The target is a polymerase beta nucleotidyltransferase domain-containing protein from Candidatus Pacearchaeota, possibly one domain of a longer chain. The site is a largely helical surface toward its C-terminus, with hydrophobic side chains bordered by charged ones and a loop at one end.

Target sequence: MIRNRINTQFRIETKFEDIGKIAEEIAKIKSVKAVYLFGSCTTGKSHHFSDIDICVIGDLNEKDKYRALSPLSDNLDIVFFELLPIYIKIRVFTEGKPIIMKDLEAINRLKLRTLSEYLDFKPALNKFCMETLKCTIE

Starting 66-residue minibinder: SKMIEFLKKEIKNLEKMIKKVLEYMEENGPSKKFDFMVDFLKSVVKFLESQIEKAKERIKIKEELQ

The two are predicted to dock like this:
């Protein structure tokens, strides 16, 4: 049907309703702790529809990851928090929206571990500051 | 509150670095990688601010439970 792309773009415009149903299905996986929406707020690209990211947080084994990917589409990516680089992990928490929260305590502990990962990255920032910007980070 | 003081100091350091990156680009011209660096550093500041607010909320909850 010629209207499939338009229906998909209209679902992006109402995406909380559509994304909520998808997130609820993903959350049925026992190992899932939370589901975040992000990506669409940060790019503003012409392929906004294809830049929608759902971030799945939890201790998913490979079988659970396969199940979580079942709602994939041309305009929806599903990513796993544990596999993300630090700069994206931070953006999930600062620019993303939790749409399913099954275990708030686990997510709070994960935020602390994410802070620790940033602190391990910090020496590279300090070196850049000293060498290129001629500044000192205390 | 020791955690809060640490995070506040880190935010000040990051804001200083952001200012220096922006000044560098004013003097040397625009750079996509430095724009990315500024965006990353701003995201870290927001993250640290959210951790400060969480720490404050935890203190309030503990006080109410006692």
């Amino acid at each position: 049907m010629i209207r499939n792309r338009i229906n998909t773009q209209f679902r992006i415009e109402t995406k909380f309703e559509d994304i909520g149903k998808i997130a609820e299905e993903i959350a049925k996986i026992k190992s899932v702790k939370a589901v975040y929406l992000f990506g669409s707020c940060t790019t503003g690209k012409s392929h906004h529809f294809s830049d929608i990211d759902i971030c799945v947080i939890g201790d998913l084994n490979e079988k659970d990851k396969y199940r979580a990917l079942s709602p994939l589409s041309d305009n929806l990516d599903i990513v796993f928090f544990e596999l993300l680089p630090i700069y994206i992990k931070i953006r999930v928490f600062t620019e993303g929206k939790p749409i399913i929260m099954k275990d708030l305590e686990a997510i709070n502990r994960l935020k602390l571990r994410t802070l620790s990962e940033y602190l391990d990255f910090k020496p590279a920032l300090n070196k850049f500051c000293m060498e290129t910007l001629k500044c000192t980070i205390e | 509150s020791k955690m809060i003081e640490f995070l506040k100091k880190e935010i000040k350091n990051l804001e200083k670095m952001i200012k220096k990156v922006l000044e560098y680009m004013e003097e040397n011209g625009p750079s996509k990688k430095f724009d990315f660096m500024v965006d990353f550093l701003k995201s870290v500041v927001k993250f640290l601010e959210s951790q400060i607010e969480k720490a404050k909320e935890r203190i309030k909850i503990k006080e109410e439970l006692q």

The binder met the site with two helices, the first contributing Glu10 and Met17, the second Phe40 and Phe47, among others. All structures and binding changes described here are computed predictions, not observations. Each variant was compared with the parent sequence, meaning the best design up to that point.

The first variant carried L48R, at a second-helix leucine that grazed the target's Leu115. It was predicted to weaken binding severely. No reliable complex emerged, perhaps because a long, charged side chain is hard to accommodate beside a hydrophobic surface.

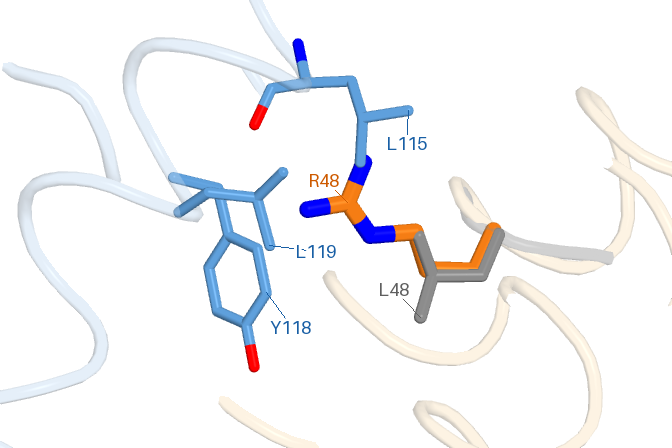
L48R laid onto the earlier pose near target Leu115, Tyr118 and Leu119, with the old side chain gray, the new one orange and target residues blue. Here and below, any dashes link polar atoms that lie close in one sampled model; only those that persist from model to model count as bonds in the text.

L7E replaced a first-helix leucine that also lay against the target's Leu115. Its predicted binding was judged equivalent, and the parent sequence stayed. Glu7 found no stable partner and the binder sat differently, so the tie does not show that the leucine was dispensable in the original pose.

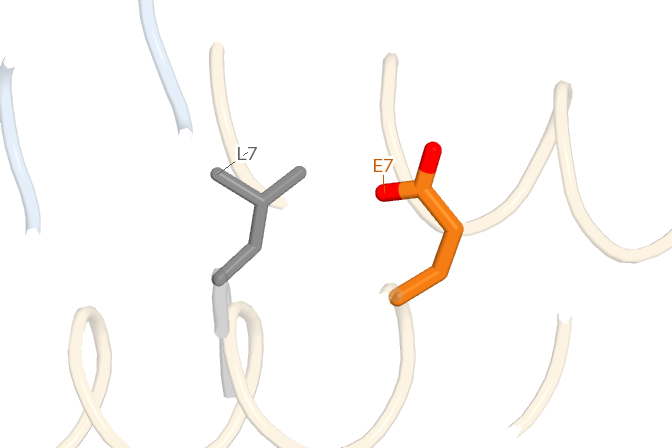
L7E, with the old binder laid onto the new pose and no target residue near enough to draw.

E10T/K20F changed two first-helix residues. Glu10 had hydrogen-bonded to the target's Tyr118 and formed a salt bridge with its Lys122, while Lys20 rested on the target's Cys135. Predicted affinity fell sharply, and the binder could not be placed with confidence. Threonine is too short and lacks the charge to replace that glutamate, though Phe20 may share the blame.

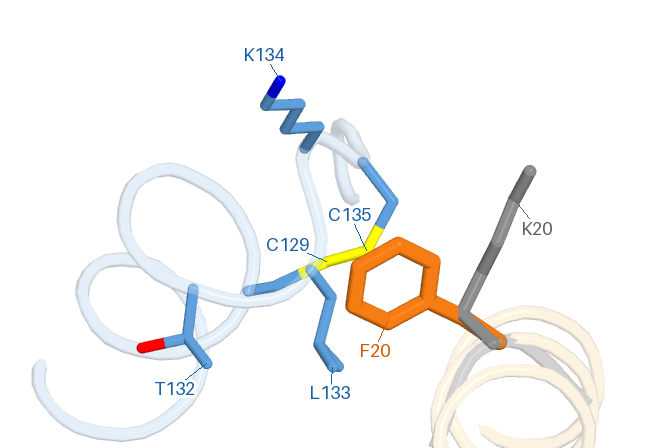
K20F laid onto the earlier pose near target Thr132, Leu133 and Cys135.

N13Q/K16Q/F34V/M37F involved both helices. Asn13 had contacted the target's Ile137 and the backbone of Glu138, Lys16 had brushed Thr136, Phe34 had lain on Phe128 and Thr132, and Met37 had just reached Leu125. The modelled binder was tighter, and this became the parent sequence.

Gln13 kept the backbone hydrogen bond and added one to the target's Lys122, while Phe37 spread across the target's Leu125, Phe128 and Leu133. Val34 only skimmed Leu133, Gln16 had no lasting contact, and the binder's Phe47 lost its contact with the target's Thr94. The extra hydrogen bond and the broader aromatic packing were both plausible sources of the gain, but no edit was isolated.

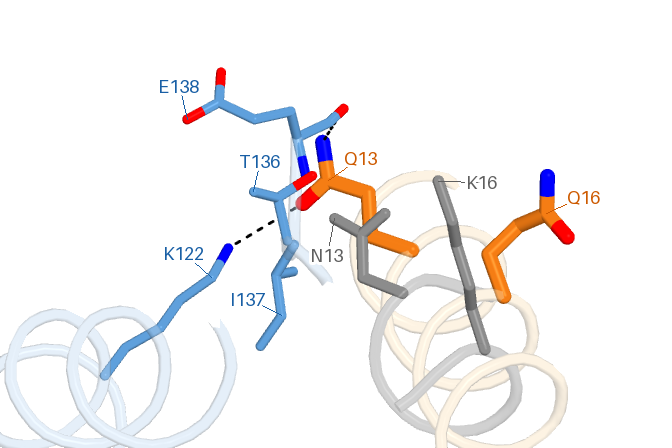
N13Q and K16Q with target Lys122, Thr136, Ile137 and Glu138.

Q13M then altered the glutamine linking the target's Lys122 and Glu138. It was predicted to weaken binding greatly and left no dependable pose. Methionine has similar reach but is a poor hydrogen-bonding partner, suggesting that this position needed a polar tip.

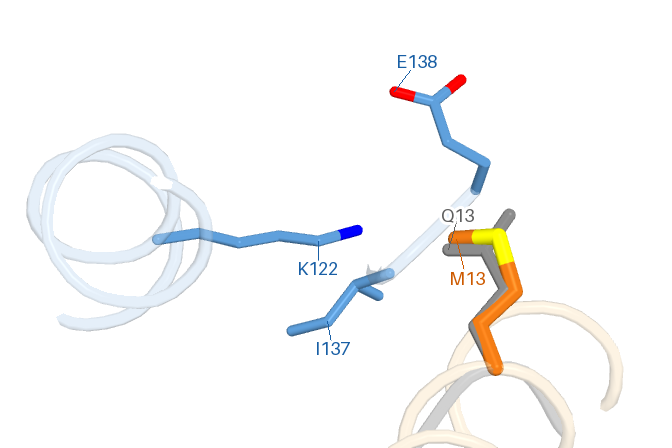
Q13M laid onto the earlier pose near target Lys122, Ile137 and Glu138.

K20R/Y24H changed first-helix residues lying on the target's Cys135 and Leu133, respectively. Predicted binding was judged on par with the parent sequence, which was retained. Arg20 glanced off the target's Glu138 and His24 barely reached Leu133, while the binder's Phe37 picked up the target's Cys129. This end of the helix seemed to tolerate conservative changes.

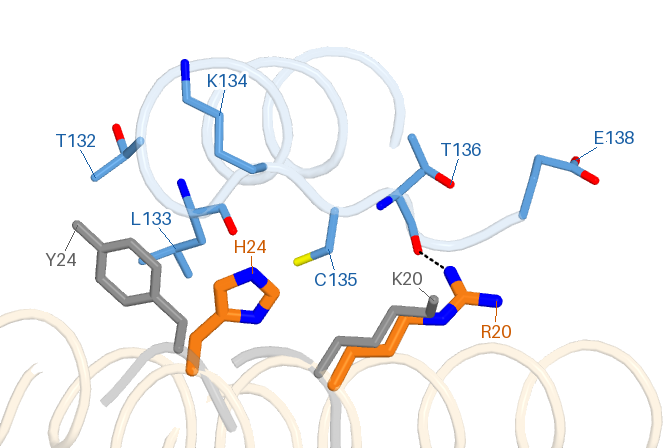
K20R and Y24H with target Leu133, Cys135 and Glu138.

F36M/V44L lay on the second helix, where Phe36 now had no consistent partner and Val44 sat against the target's Tyr118. With these edits, predicted affinity decreased. Met36 was likewise unengaged, and Leu44 touched the target's Ile90 as well as Tyr118. The added contact brought no net benefit, possibly because leucine crowded a space suited to valine.

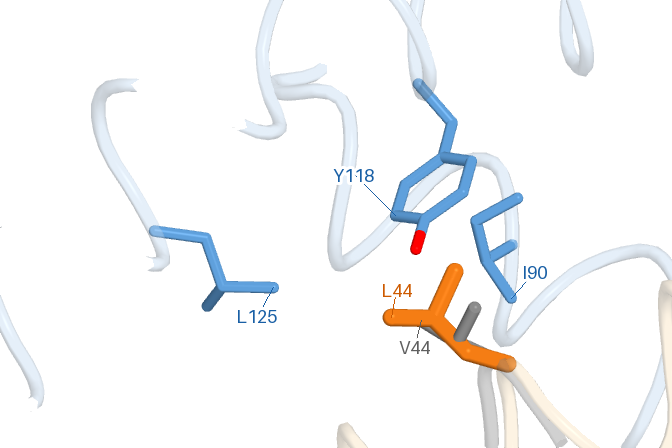
V44L with target Ile90, Tyr118 and Leu125.

F36W/V44H put rings at the same two positions, replacing the unengaged phenylalanine and the valine on the target's Tyr118. The binder was predicted to be much looser, and its placement was uncertain. A bulky, polar histidine may have fitted poorly, although the tryptophan could also have contributed.

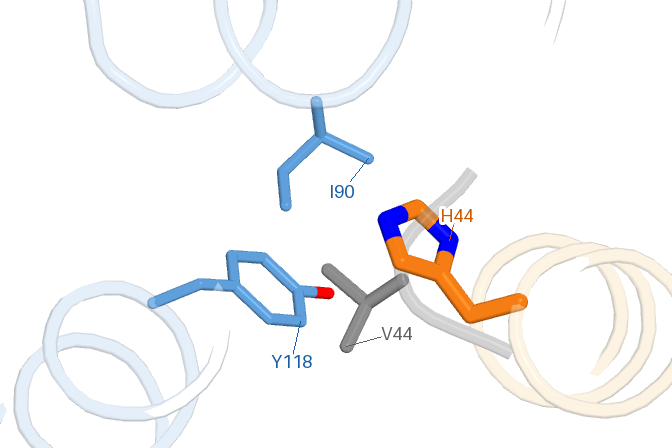
V44H with target Ile90 and Tyr118.

V44Y changed that valine alone, again opposite the target's Tyr118. It was predicted to weaken binding drastically, with no convincing complex. All three larger residues at position 44 had now appeared in poorer variants, consistent with limited room there.

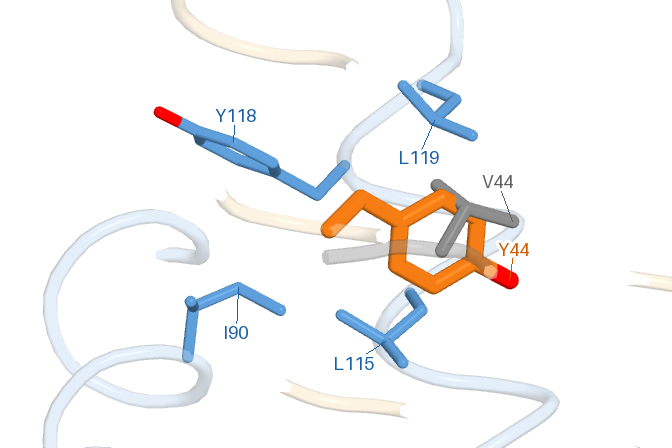
V44Y with target Ile90, Leu115, Tyr118 and Leu119.

F40S replaced a second-helix ring that contacted the target's Tyr87, Ile90, Tyr118, Phe121 and Leu125. Its predicted binding was judged far worse, and no pose could be trusted. Serine presumably left this hydrophobic hollow unfilled, pointing to Phe40 as an anchor.

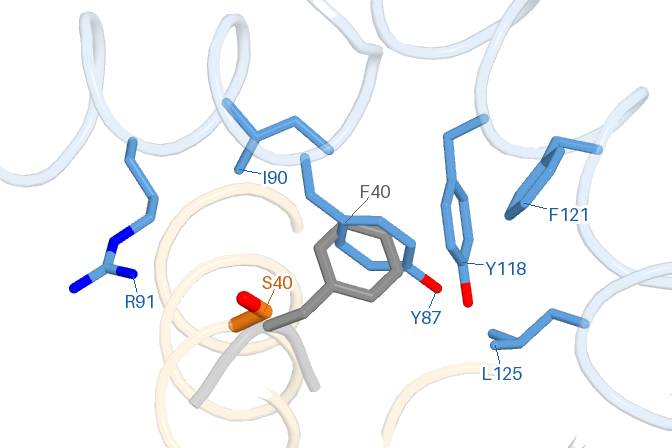
F40S with target Tyr87, Ile90, Tyr118, Phe121 and Leu125.

E10M/V34Y/D39S/F40I changed the same ring and the glutamate paired with the target's Lys122, along with Val34 and Asp39, which lightly touched the target's Leu133 and Thr43, respectively. Predicted affinity dropped steeply, without a well-defined complex. Losing the salt bridge or shrinking the anchor could each account for this, and the four edits could not be separated.

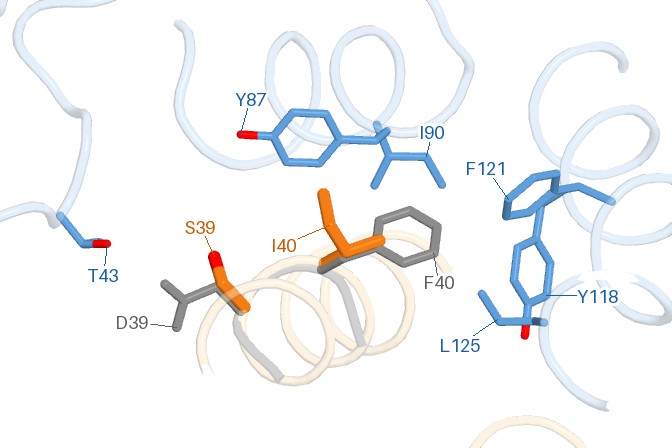
F40I and D39S laid onto the earlier pose near target Thr43, Tyr87, Phe121 and Leu125.

K8E/Q13E introduced two first-helix acids, one at a lysine with no regular target contact and one at the glutamine bonded to the target's Lys122 and Glu138. The modelled binder was about as tight as the parent sequence and was not carried forward. Glu8 remained unengaged. Glu13 formed a salt bridge with Lys122 and touched the target's Ile137 but lost the bond to Glu138, while the binder's Lys20 gained one to the backbone of the target's Thr136. These exchanges may have roughly cancelled.

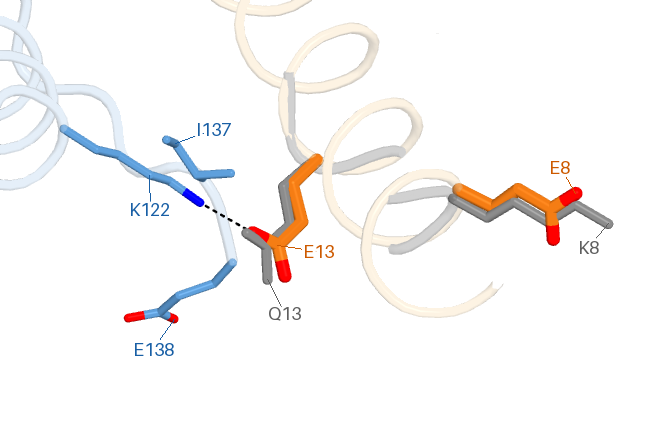
Q13E and K8E with target Lys122, Ile137 and Glu138.

In L14Y/Y24I/F36V/F37L, the old Leu14 had grazed the target's Tyr118 and Ile137, Tyr24 had rested on Leu133, Phe36 had been unengaged, and Phe37 had covered Leu125, Phe128 and Leu133. The combination was predicted to weaken binding greatly and gave no reliable pose. Reduced coverage at position 37 and crowding at position 14 were both possible causes.

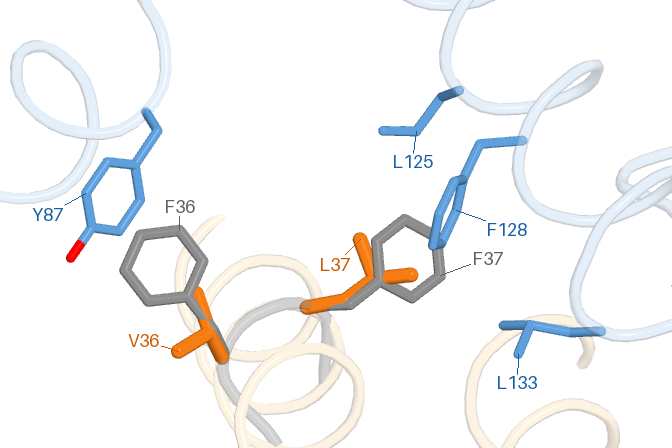
F37L and F36V laid onto the earlier pose near target Tyr87, Leu125, Phe128 and Leu133.

E10D/M17D/V21A/F37I shortened the partner of the target's Lys122 and again replaced the Phe37 ring. It also changed Met17, which lay on the target's Cys129 and Ile137, and Val21, which lay on its Leu133. Predicted binding was judged far worse, with the binder's position unresolved. An aspartate facing nonpolar side chains at position 17 was one likely liability among several.

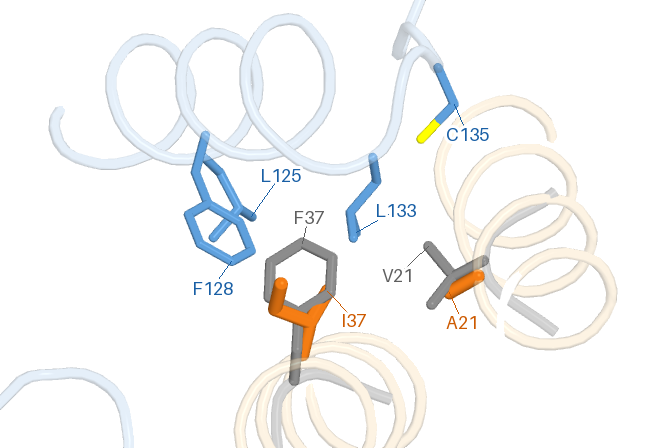
F37I and V21A laid onto the earlier pose near target Leu125, Phe128, Leu133 and Cys135.

S43I changed a second-helix serine that made only slight contact with the target's Ile90, Arg91, Thr94 and Glu95. Predicted affinity increased, and the variant became the parent sequence. Ile43 pressed against all four residues. It probably filled space that serine had left open, since even arginine and glutamate offer nonpolar stems to pack against.

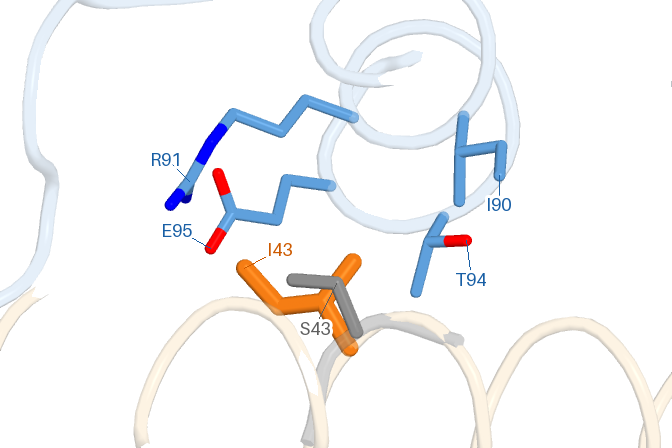
S43I with target Ile90, Arg91, Thr94 and Glu95.

D35E/F37L/F40L/F47Y changed the unengaged Asp35 and three second-helix phenylalanines. Phe37 and Phe40 covered the target from Tyr87 across to Leu133, while Phe47 nestled among its Ile90, Phe93, Lys111, Thr114 and Leu115. The binder was predicted to be much looser and had no credible pose. Two leucines would cover less surface, and the tyrosine hydroxyl might have been buried without a partner, but neither effect was tested alone.

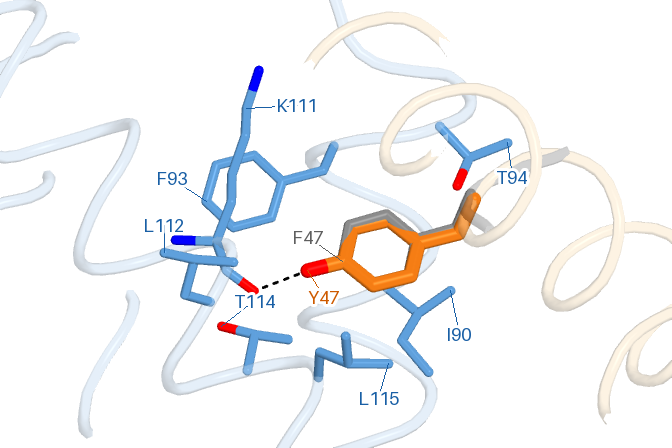
F47Y with target Ile90, Phe93, Lys111, Thr114 and Leu115.

E10A/L48V trimmed the glutamate paired with the target's Lys122 and the leucine at the edge of its Leu115. This was predicted to weaken binding severely, again without a settled complex. Every variant lacking Glu10 had fared badly, which suggested that its charge and reach mattered, though each carried other edits too.

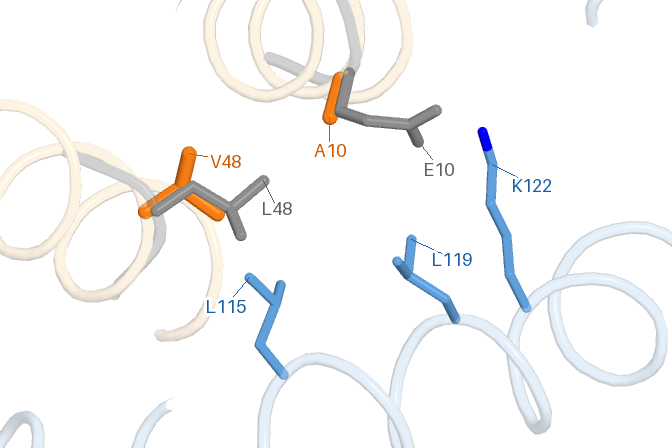
E10A and L48V laid onto the earlier pose near target Leu115, Leu119 and Lys122.

V21A/S50Q changed the first-helix valine on the target's Leu133 and a second-helix serine with no stable contact. Its predicted binding was judged far better, and both edits were kept. Ala21 only brushed Leu133, but the binder's Val34 now settled against it. Gln50 reached the target's Thr94, and the binder's Lys54 gained a hydrogen bond to the target's Asn108.

The smaller residue may have let the helices seat more closely, although these contacts do not fully explain so large a gain or tell which edit drove it. V21A had also appeared in a much poorer variant, a reminder that one edit cannot be judged from a combination.

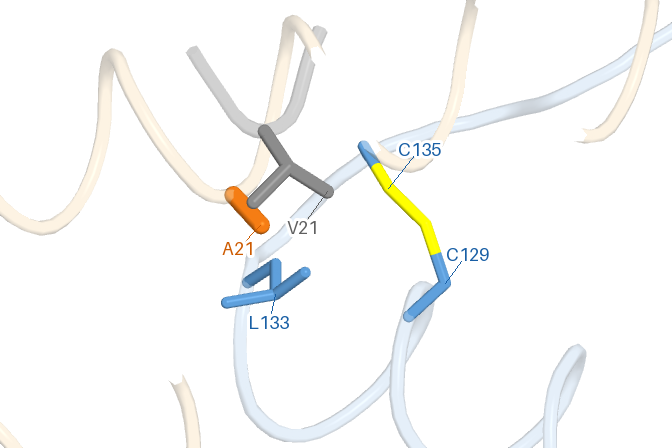
V21A with target Cys129, Leu133 and Cys135.

That variant was the best overall. It carried N13Q/K16Q/V21A/F34V/M37F/S43I/S50Q and was predicted to bind far better than the starting design, with a confidently modelled interface.

Final sequence: SKMIEFLKKEIKQLEQMIKKALEYMEENGPSKKVDFFVDFLKIVVKFLEQQIEKAKERIKIKEELQ

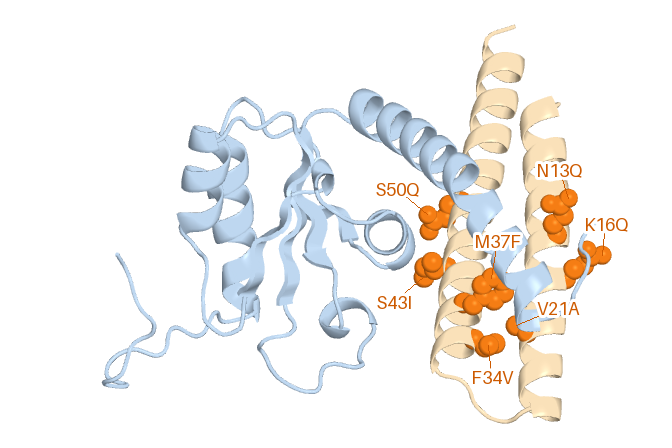
The final complex, with the target pale blue, the binder pale orange and side chains that differ from the start shown as orange spheres.

The predictions favored a hydrophobic second helix, with binder Phe40 against the target's Tyr87, Phe121 and Leu125, Phe37 over its Leu125, Phe128 and Leu133, and Phe47 near its Phe93 and Leu115. Of these rings, only Phe40 was tested alone. Position 43 did better with isoleucine than serine, and position 44 did best with a compact valine against the target's Tyr118.

On the first helix, they favored Glu10 paired with the target's Lys122 and Tyr118, and a polar glutamine or glutamate at position 13 reaching the same lysine. Alanine at 21 and glutamine at 50 were favored as a pair. The predictions argued against a small polar residue at 40, added bulk at 44, arginine at 48 and a nonpolar residue at 13, and, less directly, against giving up Glu10 or the ring at 37.